# Reading an antibody interface, one change at a time

The target is a 3'-5' exonuclease domain-containing protein from Fusarium, and the binder is an antibody Fv.

Target sequence (possibly one domain of the protein): MISSLTVLKDFIDSIPADATLYLDLEGKSLGRNGTLTIVTILVHPIKVTRLIDVQTLGSAAFTTPGTNGKTIKAILEDPQISKCL

Starting binder, heavy and light chains, each numbered sequentially: VH: QVQLQQSGAELVKPGASVKLSCKASGYRSTNYLFQWVKQRPGQGLEWIGEISRILDEINYNQKFKGKATLTVDTSSSTAYMQLSSLTSEDSAVYYCANWYDGRLYWGQGTTLTVSS VL: DVVMTQTPLSLPVSLGDQASISCRSSQSLLASDGHSFLHWYLQKPGQSPKLLIYKVKNRYSGVPDRFSGSGSGTDFTLKISRVEAEDLGVYFCSQAKQTTETFGGGTKLEIK

In silico complex, binder last:
């Protein structure tokens, strides 16, 4: 599980520019009052799956940029990325 | 403890079908990509295909289209591969595998013997 | 499909020797980010394959530093600086750039 910003940055940098990303969100009571605890990212076609520990990292999980300025927040806001519950 | 447990060895006749299973346990999420790999004695590894809840489709190696059918039962965390119209060329060890949280896990393999 | 060609098919060694295994791909494995999607596995008799090196040069968790990978594009090499008994078995390269993963034919590392 990715529980440090250094490991998160390395993961973001490892994503090929032509990869398709599939995201799954997990948390407690994911309604209006819920808390997000884990984001799972599948990187296709290379088939790598990583778990991001949002409970530990907090908002920095989404705002920390990789070397190229890409963030998890930008990935989540991309309408072309498939999201599965 | 993360684990993939495959079904036991199979001895089948040519022309039959068989369904192999791969049960995942110790995983925090069910959104993993299950892969299947064939290994004949003294030969290399062949990737058969992949299945996941989060993919829009099931991906097959072209060589195995019509031979292999992949399914998953998320309630039991079990992936299945059905092999149809069996011949002696289908005699092999079959592995399931997946990437989970930056690690690659393998099942123990299932030996299939197709014999007249 | 990308064809993966390994040489040699058999590599007899003495313990403590350096070993070198070659893998060539029929197409470039170079992705748009400059990385090549070439992996190395070790399989011991009766066991599942184990990942050793991913993306050419990155050692997988728990892999000793006597294992190293190099290469780019279509030509790749796995080196073992000092072979130990636990290193014996069959080595496979693979490409994971395409959806269909393809493997080399294997190289058996064995005692002379």
């Amino acid at each position: 599980m990715i529980s440090s910003l250094t490991v998160l940055k390395d993961f973001i940098d490892s994503i090929p520019a032509d990869a398709t990303l599939y995201l799954d969100l997990e948390g407690k009571s994911l309604g209006r009052n819920g808390t997000l605890t884990i984001v799972t990212i599948l990187v296709h076609p290379i088939k790598v799956t990583r778990l991001i520990d949002v409970q530990t990292l907090g908002s920095a999980a989404f705002t920390t940029p990789g070397t190229n300025g890409k963030t998890i927040k930008a990935i989540l806001e991309d309408p072309q990325i498939s999201k599965c519950l | 403890q993360v684990q993939l447990q495959q079904s036991g060895a199979e001895l089948v006749k040519p022309g039959a079908s068989v369904k192999l299973s791969c049960k995942a346990s110790g995983y925090r999420s069910t959104n993993y990509l299950f892969q299947w790999v064939k290994q004949r004695p003294g030969q290399g590894l062949e990737w058969i295909g992949e299945i996941s809840r989060i993919l829009d489709e099931i991906n097959y190696n072209q060589k195995f289209k019509g031979k292999a059918t992949l399914t998953v039962d998320t309630s039991s965390s079990t992936a299945y591969m059905q092999l149809s119209s069996l011949t002696s060329e289908d005699s092999a060890v079959y592995y399931c595998a997946n990437w989970y949280d930056g690690r690659l896990y393998w099942g123990q393999g299932t030996t299939l013997t197709v014999s007249s | 499909d990308v064809v993966m060609t390994q040489t040699p098919l058999s590599l007899p060694v003495s313990l403590g020797d350096q070993a070198s295994i070659s893998c060539r791909s029929s197409q470039s494995l170079l992705a748009s980010d400059g990385h090549s999607f070439l992996h190395w596995y070790l399989q011991k008799p009766g066991q599942s394959p184990k990942l050793l090196i991913y993306k050419v040069k990155n050692r997988y968790s728990g892999v000793p530093d006597r294992f190293s990978g190099s290469g780019s594009g279509t030509d790749f090499t796995l080196k073992i600086s000092r072979v130990e008994a636990e290193d014996l078995g069959v080595y496979f390269c693979s490409q994971a750039k395409q959806t269909t993963e393809t493997f080399g034919g294997g190289t058996k590392l064995e005692i002379k």

The structures and binding effects described here are all computed; none has been measured.

## Trial 1: light-chain position 97

Light-chain Lys97 sits in CDR-L3, at the edge of the target's Pro45. What happens with glycine in place of Lys97? The change comes out far ahead in the prediction and is carried forward. Glycine only grazes Pro45 and Ile46, so the direct contacts hardly explain so large a gain. Elsewhere, light-chain Asp33 shifts from packing on Pro16 to packing on Ala17 and hydrogen-bonding its backbone, and the backbone of heavy-chain Asn31 now bonds to Thr49. Perhaps losing a long, charged side chain beside nonpolar residues lets the loops settle.

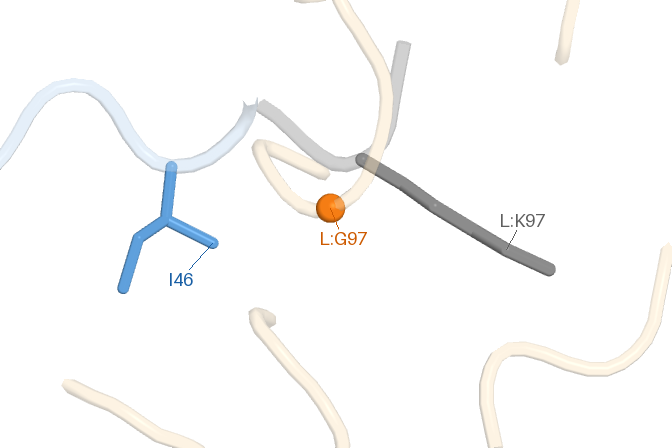
Glycine in place of light-chain Lys97, with the old side chain in gray, the new residue in orange and the target's Ile46 in blue. Here and below, any dashes link polar atoms that lie close in one sampled model; some don't hold up in repeat predictions, and the text doesn't count them.

## Trial 2: light-chain position 37

Light-chain Phe37, in CDR-L1, packs on the target's Pro16 and Ile46. Does tyrosine in place of Phe37, which keeps the ring and adds a hydroxyl, help? Predicted binding is sharply reduced, and the working design stays as it is. The model gives no reliable placement for the variant, so its contacts cannot say why. The aromatic ring is still there, so the likelier suspect is the added polar group.

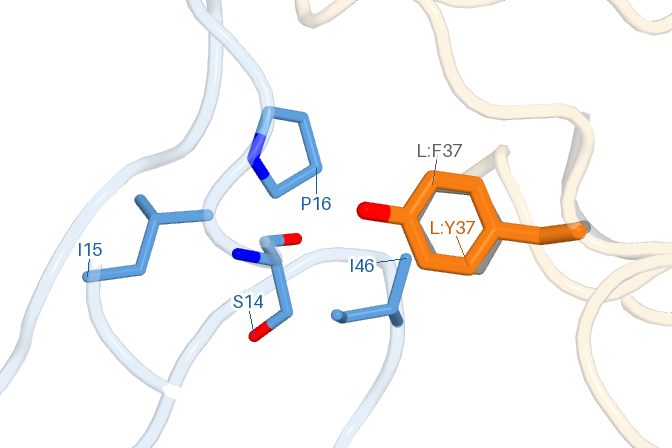
Tyrosine in place of light-chain Phe37, laid onto the earlier design's pose, near the target's Ser14, Ile15, Pro16 and Ile46.

## Trial 3: light-chain position 99

Light-chain Thr99, in CDR-L3, packs on the target's His44, while its backbone hydrogen-bonds to Lys47. Could leucine in place of Thr99 add useful greasy surface? It comes out far behind in the prediction, and the change is dropped. Again the modelled pose is too uncertain to read contact by contact. One plausible reason is that leucine is bulkier and has no hydroxyl, a poor exchange beside polar His44.

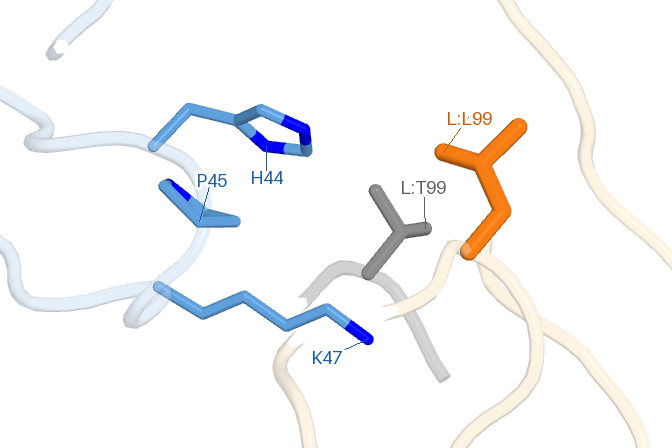
Leucine in place of light-chain Thr99, with the target's His44, Pro45 and Lys47.

## Trial 4: three positions in both chains

What if three changes arrive together: arginine in place of heavy-chain Ser52 (CDR-H2), valine in place of heavy-chain Gly102 (CDR-H3), and asparagine in place of light-chain Asp33 (CDR-L1)? Predicted binding is greatly reduced, and none is kept. Ser52 had sat at the edge of the target's Leu42, Gly102 near Thr49 and Arg50, and Asp33 against Ala17. The variant has no dependable pose. Two of the changes add bulk where small residues sat, which may matter, but this trial cannot separate the three.

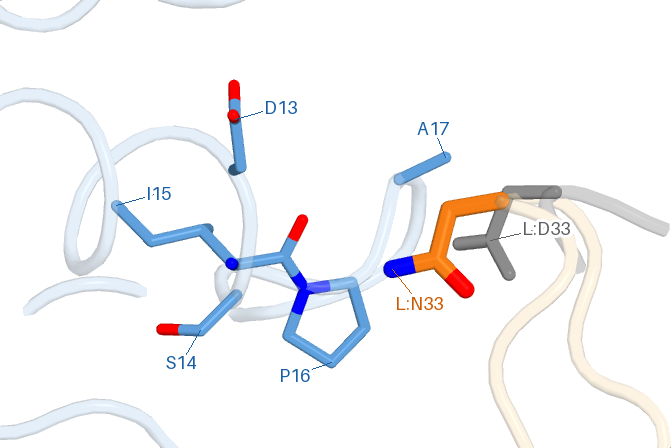
Asparagine in place of light-chain Asp33, laid onto the earlier design's pose, with the target's Asp13, Ser14, Ile15, Pro16 and Ala17.

## Trial 5: heavy-chain position 102

How does position 102 behave on its own, with threonine in place of heavy-chain Gly102? The variant falls far behind in the prediction, so glycine stays. Gly102 lies beside the target's Thr49 and Arg50 without gripping either, and the model cannot settle on a pose for the variant. The likely difficulty is size: threonine puts a branched side chain where there was none.

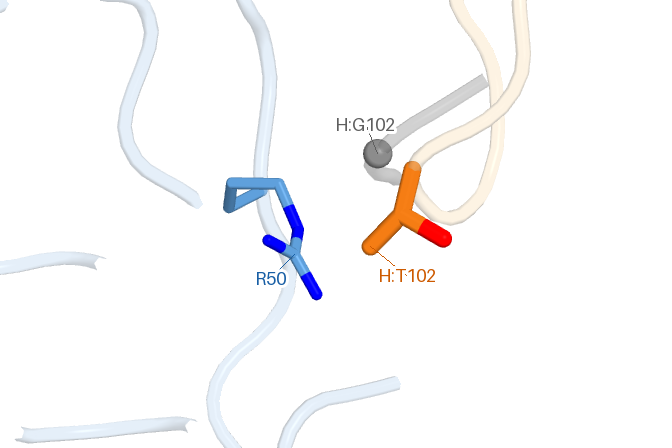
Threonine in place of heavy-chain Gly102, laid onto the earlier design's pose, with the target's Arg50.

## Trial 6: light-chain position 33

Light-chain Asp33 packs on the target's Ala17 and hydrogen-bonds to its backbone. Would a large aromatic do better, with phenylalanine in place of Asp33? Predicted binding drops a long way, and the change is not adopted. Phe33 leaves Ala17 and lies against Asn68 instead, while heavy-chain Tyr32 loses Thr49 and heavy-chain Leu55 loses Leu42. Phenylalanine's side chain cannot hydrogen-bond, which probably contributes to the loss.

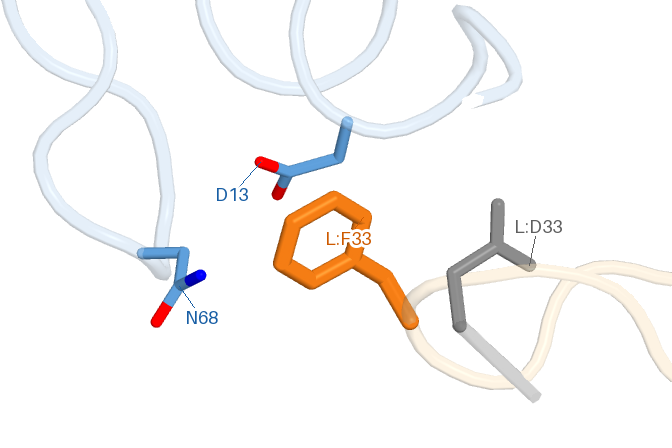
Phenylalanine in place of light-chain Asp33, with the old binder laid onto the new pose and the target's Asp13 and Asn68 drawn.

## Trial 7: heavy-chain position 55, light-chain positions 33 and 37

Now methionine in place of heavy-chain Leu55 (CDR-H2), asparagine in place of light-chain Asp33 and tyrosine in place of light-chain Phe37 are made together. Do they work as a set? Predicted binding is improved, and all three enter the working design. Met55 keeps Leu55's packing on the target's Tyr22, Leu42 and His44. Asn33 hydrogen-bonds to the backbone of Asp13 and Ser14, and Tyr37 keeps Pro16 and Ile46 while bonding to the backbone of Ser14. These new polar partners may explain the gain, though the credit is shared. Tyr37 fared badly alone, so its effect seems to depend on its surroundings.

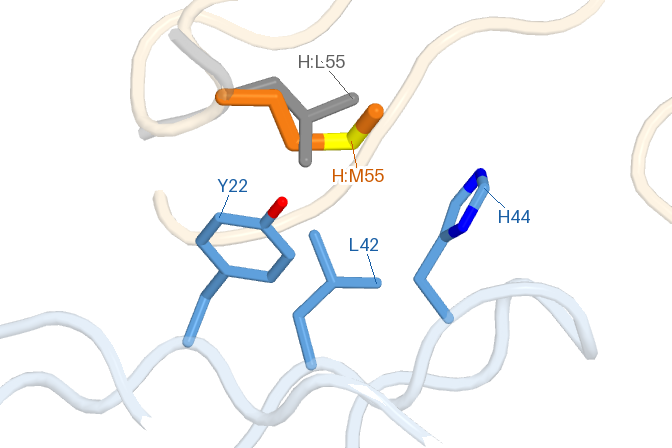
Methionine in place of heavy-chain Leu55, with the target's Tyr22, Leu42 and His44.

## Trial 8: heavy-chain position 28

Heavy-chain Arg28, in CDR-H1, packs on the target's Met1, Ile38 and Leu51. Can a smaller residue serve, with threonine in place of Arg28? It comes out behind in the prediction, and arginine stays. Thr28 only skims the same three residues, probably because it is too short to cover them. A new salt bridge from heavy-chain Arg53 to Asp24 does not make up the difference.

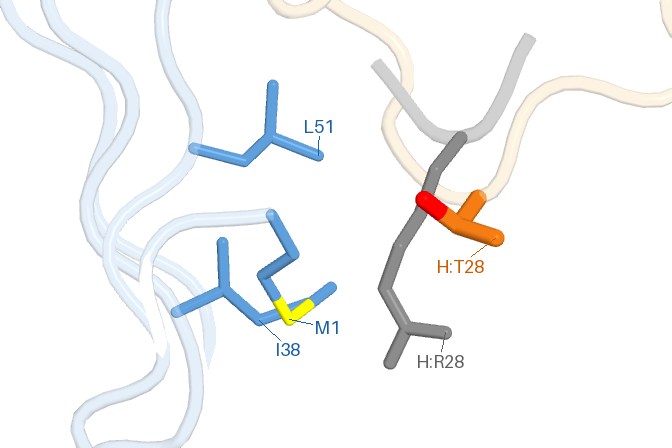
Threonine in place of heavy-chain Arg28, with the target's Met1, Ile38 and Leu51.

## Trial 9: light-chain position 32

Light-chain Ser32, in CDR-L1, hydrogen-bonds to the backbone of the target's Ala17. Does asparagine in place of Ser32 gain from its longer polar side chain? Predicted binding is essentially unchanged, and the working design keeps serine. Asn32 holds the Ala17 bond, packs on that residue and adds a hydrogen bond to Asp18. Meanwhile, light-chain Asn33 loses its bond to the backbone of Asp13, which may offset the gain.

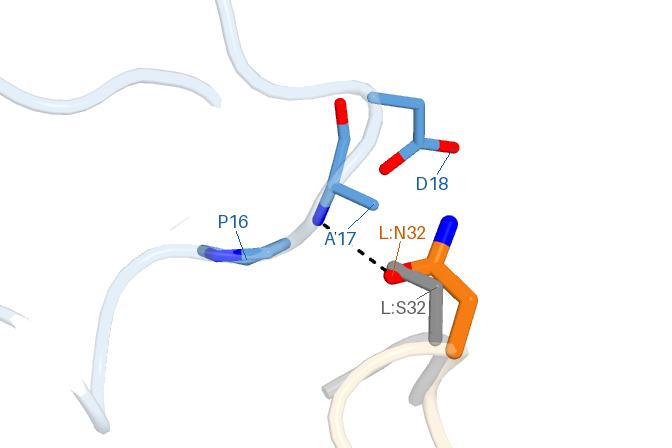
Asparagine in place of light-chain Ser32, with the target's Pro16, Ala17 and Asp18.

## Trial 10: heavy-chain position 55

What does Met55 contribute by itself? Leucine in place of heavy-chain Met55 tests it, with everything else held. Predicted binding is strongly reduced, so methionine stays. Leu55 still packs on the target's Tyr22 and His44 but no longer on Leu42. Methionine's longer, more flexible side chain may suit this patch better, though one lost contact seems small for so large a drop.

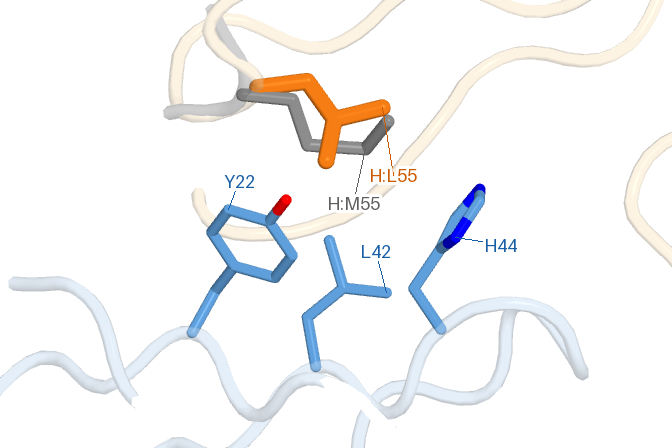
Leucine in place of heavy-chain Met55, with the target's Tyr22, Leu42 and His44.

## Trial 11: light-chain positions 35, 98 and 99

Three light-chain changes come together: asparagine in place of His35 (CDR-L1), arginine in place of Gln98 and leucine in place of Thr99 (both CDR-L3). Is the combination tolerated? It comes out behind in the prediction and is set aside. Asn35 keeps the bond to the backbone of the target's Asp13, and the backbone of Leu99 still bonds to Lys47, but the packing on His44 is gone. Arg98 also places positive charge near Lys47, a possible cost that this trial cannot isolate.

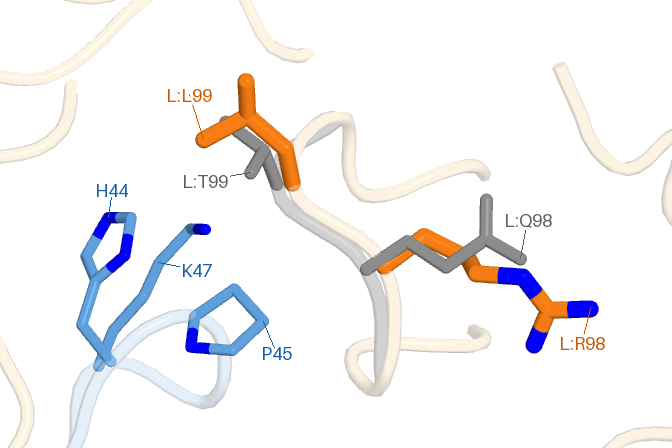
Leucine in place of light-chain Thr99 and arginine in place of light-chain Gln98, with the target's His44, Pro45 and Lys47.

## Trial 12: heavy-chain position 31

Heavy-chain Asn31, in CDR-H1, hydrogen-bonds to the backbone of the target's Tyr22 and Thr40 and packs on Asp24. What does a negative charge do here, with aspartate in place of Asn31? Predicted binding is reduced, and asparagine remains. Asp31 still packs on Asp24 and Thr40, but its hydrogen bonds are lost. Two negative charges now sit close together, and their repulsion is the likely cause.

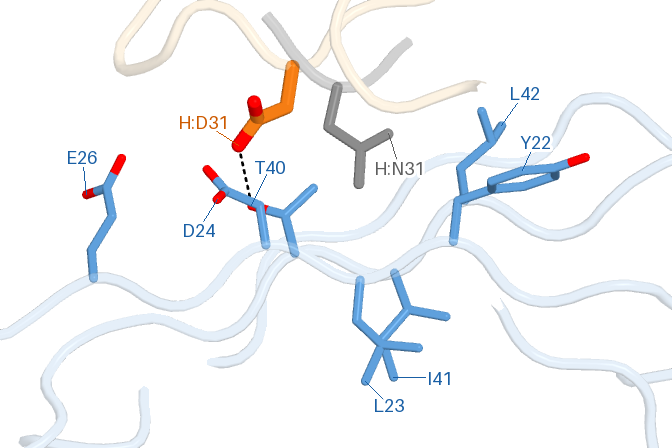
Aspartate in place of heavy-chain Asn31, with the target's Tyr22, Leu23, Asp24, Glu26, Thr40, Ile41 and Leu42.

## Trial 13: heavy-chain position 102

Might a polar side chain fit where threonine did not, with asparagine in place of heavy-chain Gly102? The variant comes out behind in the prediction, and glycine is retained. Asn102 does gain packing on the target's Arg50. However, heavy-chain Trp47 loses Lys47 and heavy-chain Trp99 loses Val48, perhaps because the added bulk disturbs its neighbors.

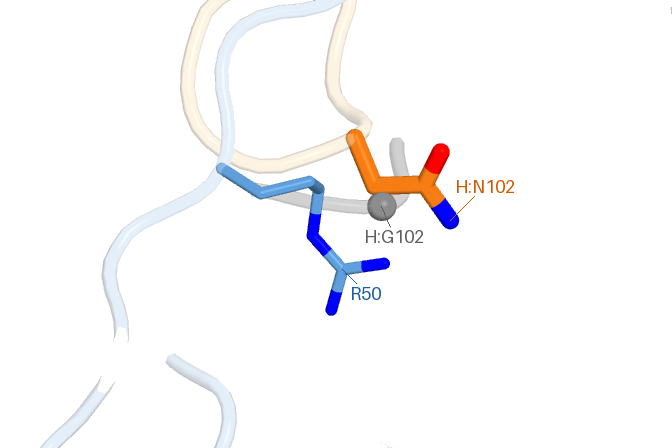
Asparagine in place of heavy-chain Gly102, with the target's Arg50.

## Trial 14: heavy-chain positions 32 and 59, light-chain position 55

Consider arginine in place of heavy-chain Tyr32 (CDR-H1), tyrosine in place of heavy-chain Asn59 (CDR-H2) and glutamine in place of light-chain Lys55 (CDR-L2). Does the trio help? Predicted binding is reduced, and the working design is unchanged. Tyr59 gains a hydrogen bond to the target's Tyr22 and packing on His44. Arg32, though, no longer holds Thr49 as Tyr32 did, and Gln55 loses a marginal contact with Ser14. Losing the aromatic ring at 32 may outweigh the gain at 59, but the effects are not separated.

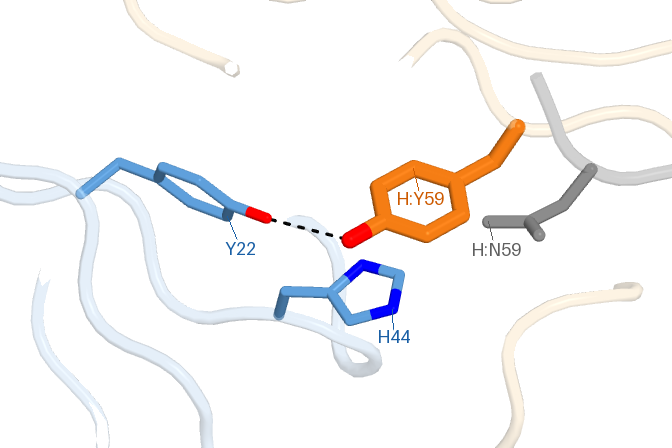
Tyrosine in place of heavy-chain Asn59, with the target's Tyr22 and His44.

## Trial 15: heavy-chain position 54

Heavy-chain Ile54, in CDR-H2, packs on the target's Tyr22, with acidic Asp24 nearby. What follows from arginine in place of Ile54? Predicted binding is improved, and the change joins the working design. Arg54 keeps Tyr22, hydrogen-bonds to the backbone of Leu23 and Cys84, and forms a salt bridge with Asp24. Opposite charges probably drive the gain, which comes despite the loss of heavy-chain Asp101's salt bridge with Arg50.

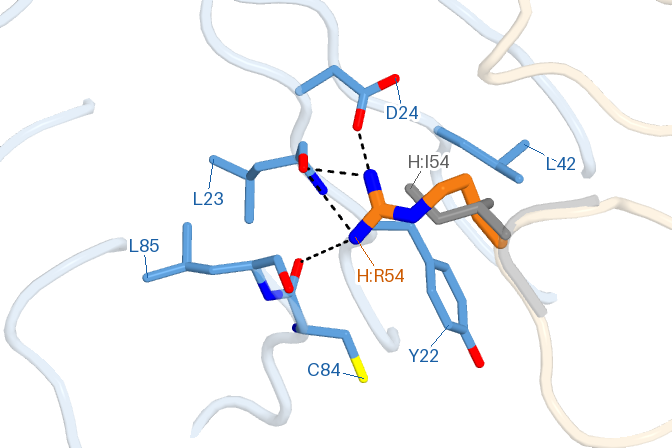
Arginine in place of heavy-chain Ile54, with the target's Tyr22, Leu23, Asp24, Leu42, Cys84 and Leu85.

## Trial 16: light-chain position 32

Does light-chain position 32 need a polar residue at all? Valine in place of Ser32 asks directly. Predicted binding is about unchanged, and serine is kept. Val32 gives up the hydrogen bond to the backbone of the target's Ala17 and packs on that residue instead. One kind of contact seems to stand in for the other.

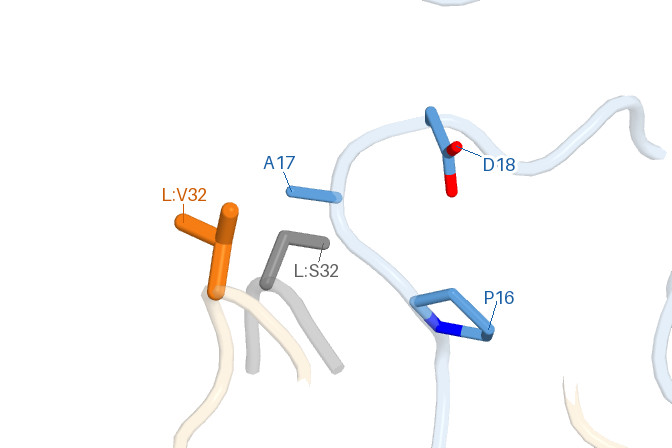
Valine in place of light-chain Ser32, with the target's Pro16, Ala17 and Asp18.

## Trial 17: heavy-chain positions 33 and 99, light-chain position 32

Can the aromatics be rearranged, with phenylalanine in place of heavy-chain Leu33 (CDR-H1), tyrosine in place of heavy-chain Trp99 (CDR-H3) and tyrosine in place of light-chain Ser32? The set lands far behind in the prediction and is rejected. Phe33 keeps the target's Leu42 but exchanges Lys47 for His44. Tyr99 loses Trp99's packing on Val48 and its backbone pairing with Thr49, and light-chain Tyr32 finds no lasting partner. Tyrosine's smaller ring system may cover less at 99, but the blame cannot be divided.

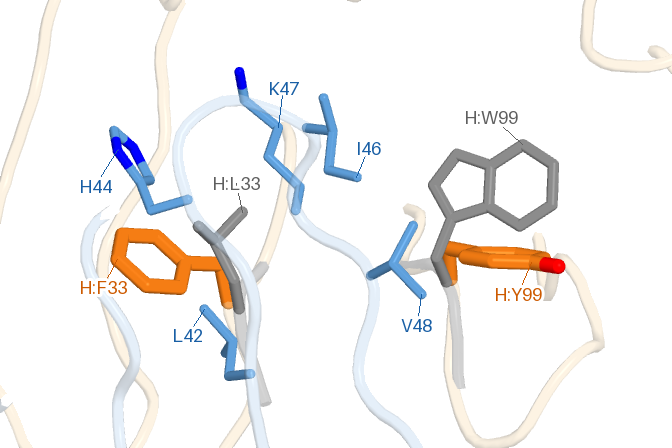
Phenylalanine in place of heavy-chain Leu33 and tyrosine in place of heavy-chain Trp99, with the target's Leu42, His44, Ile46, Lys47 and Val48.

## Trial 18: heavy-chain positions 31, 33 and 101

Finally, aspartate in place of Asn31, glutamate in place of Leu33 and threonine in place of Asp101 are made together in the heavy chain. How does the interface respond? Predicted binding is greatly reduced, and none is carried forward. Leu33 had packed on the target's Leu42 and Lys47, and Asp101 had bonded to the backbone of Met1. No trustworthy pose emerges. Asp31 again brings negative charge toward Asp24, a likely part of the problem, but the other two shares remain unknown.

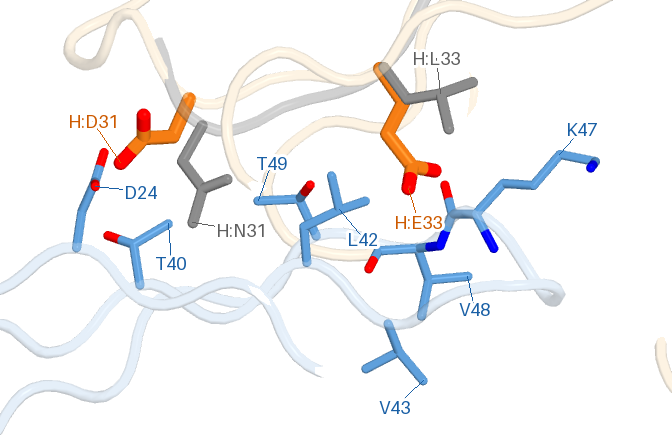
Aspartate in place of heavy-chain Asn31 and glutamate in place of heavy-chain Leu33, laid onto the earlier design's pose, with the target's Asp24, Thr40, Leu42, Val43, Lys47, Val48 and Thr49.

## The best design

The design from trial 15 ends as the best, with predicted binding far ahead of the start. It carries arginine at 54 and methionine at 55 in the heavy chain, and asparagine at 33, tyrosine at 37 and glycine at 97 in the light chain.

Final binder, heavy and light chains: VH: QVQLQQSGAELVKPGASVKLSCKASGYRSTNYLFQWVKQRPGQGLEWIGEISRRMDEINYNQKFKGKATLTVDTSSSTAYMQLSSLTSEDSAVYYCANWYDGRLYWGQGTTLTVSS VL: DVVMTQTPLSLPVSLGDQASISCRSSQSLLASNGHSYLHWYLQKPGQSPKLLIYKVKNRYSGVPDRFSGSGSGTDFTLKISRVEAEDLGVYFCSQAGQTTETFGGGTKLEIK

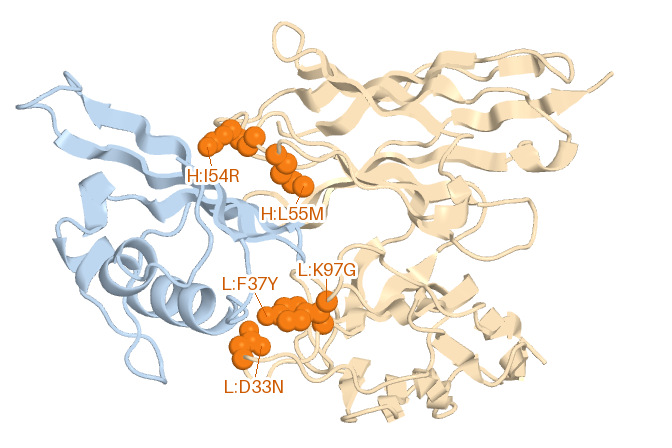
The whole final complex, with the target in pale blue, the binder in pale orange and the side chains that differ from the start as orange spheres.

## What this target wants from a binder

The predictions favor a heavy chain that answers the target's acidic Asp24 with positive charge. Arginine at 54 does this well. The bridge from Arg53 helps less clearly, since it also appears in variants that fall behind. Position 31 favors neutral, hydrogen-bonding asparagine over aspartate, and position 28 favors a long arginine over threonine.

Next to that charged patch, position 55 favors flexible methionine against Tyr22, Leu42 and His44. Position 102 favors glycine: both side chains tried there alone do worse. Leucine at 33, tryptophan at 99 and aspartate at 101 look worth keeping, but they were changed only in groups, so that advice is tentative.

In the light chain, glycine at 97 is strongly favored over lysine. Asparagine at 33 and tyrosine at 37 are favored as part of a set, while phenylalanine at 33 is best avoided. Threonine at 99 is favored over leucine, and position 32 accepts serine, asparagine or valine about equally.

The habits to avoid are negative charge near Asp24, bulk where glycine sits, and judging a change by its new contacts alone.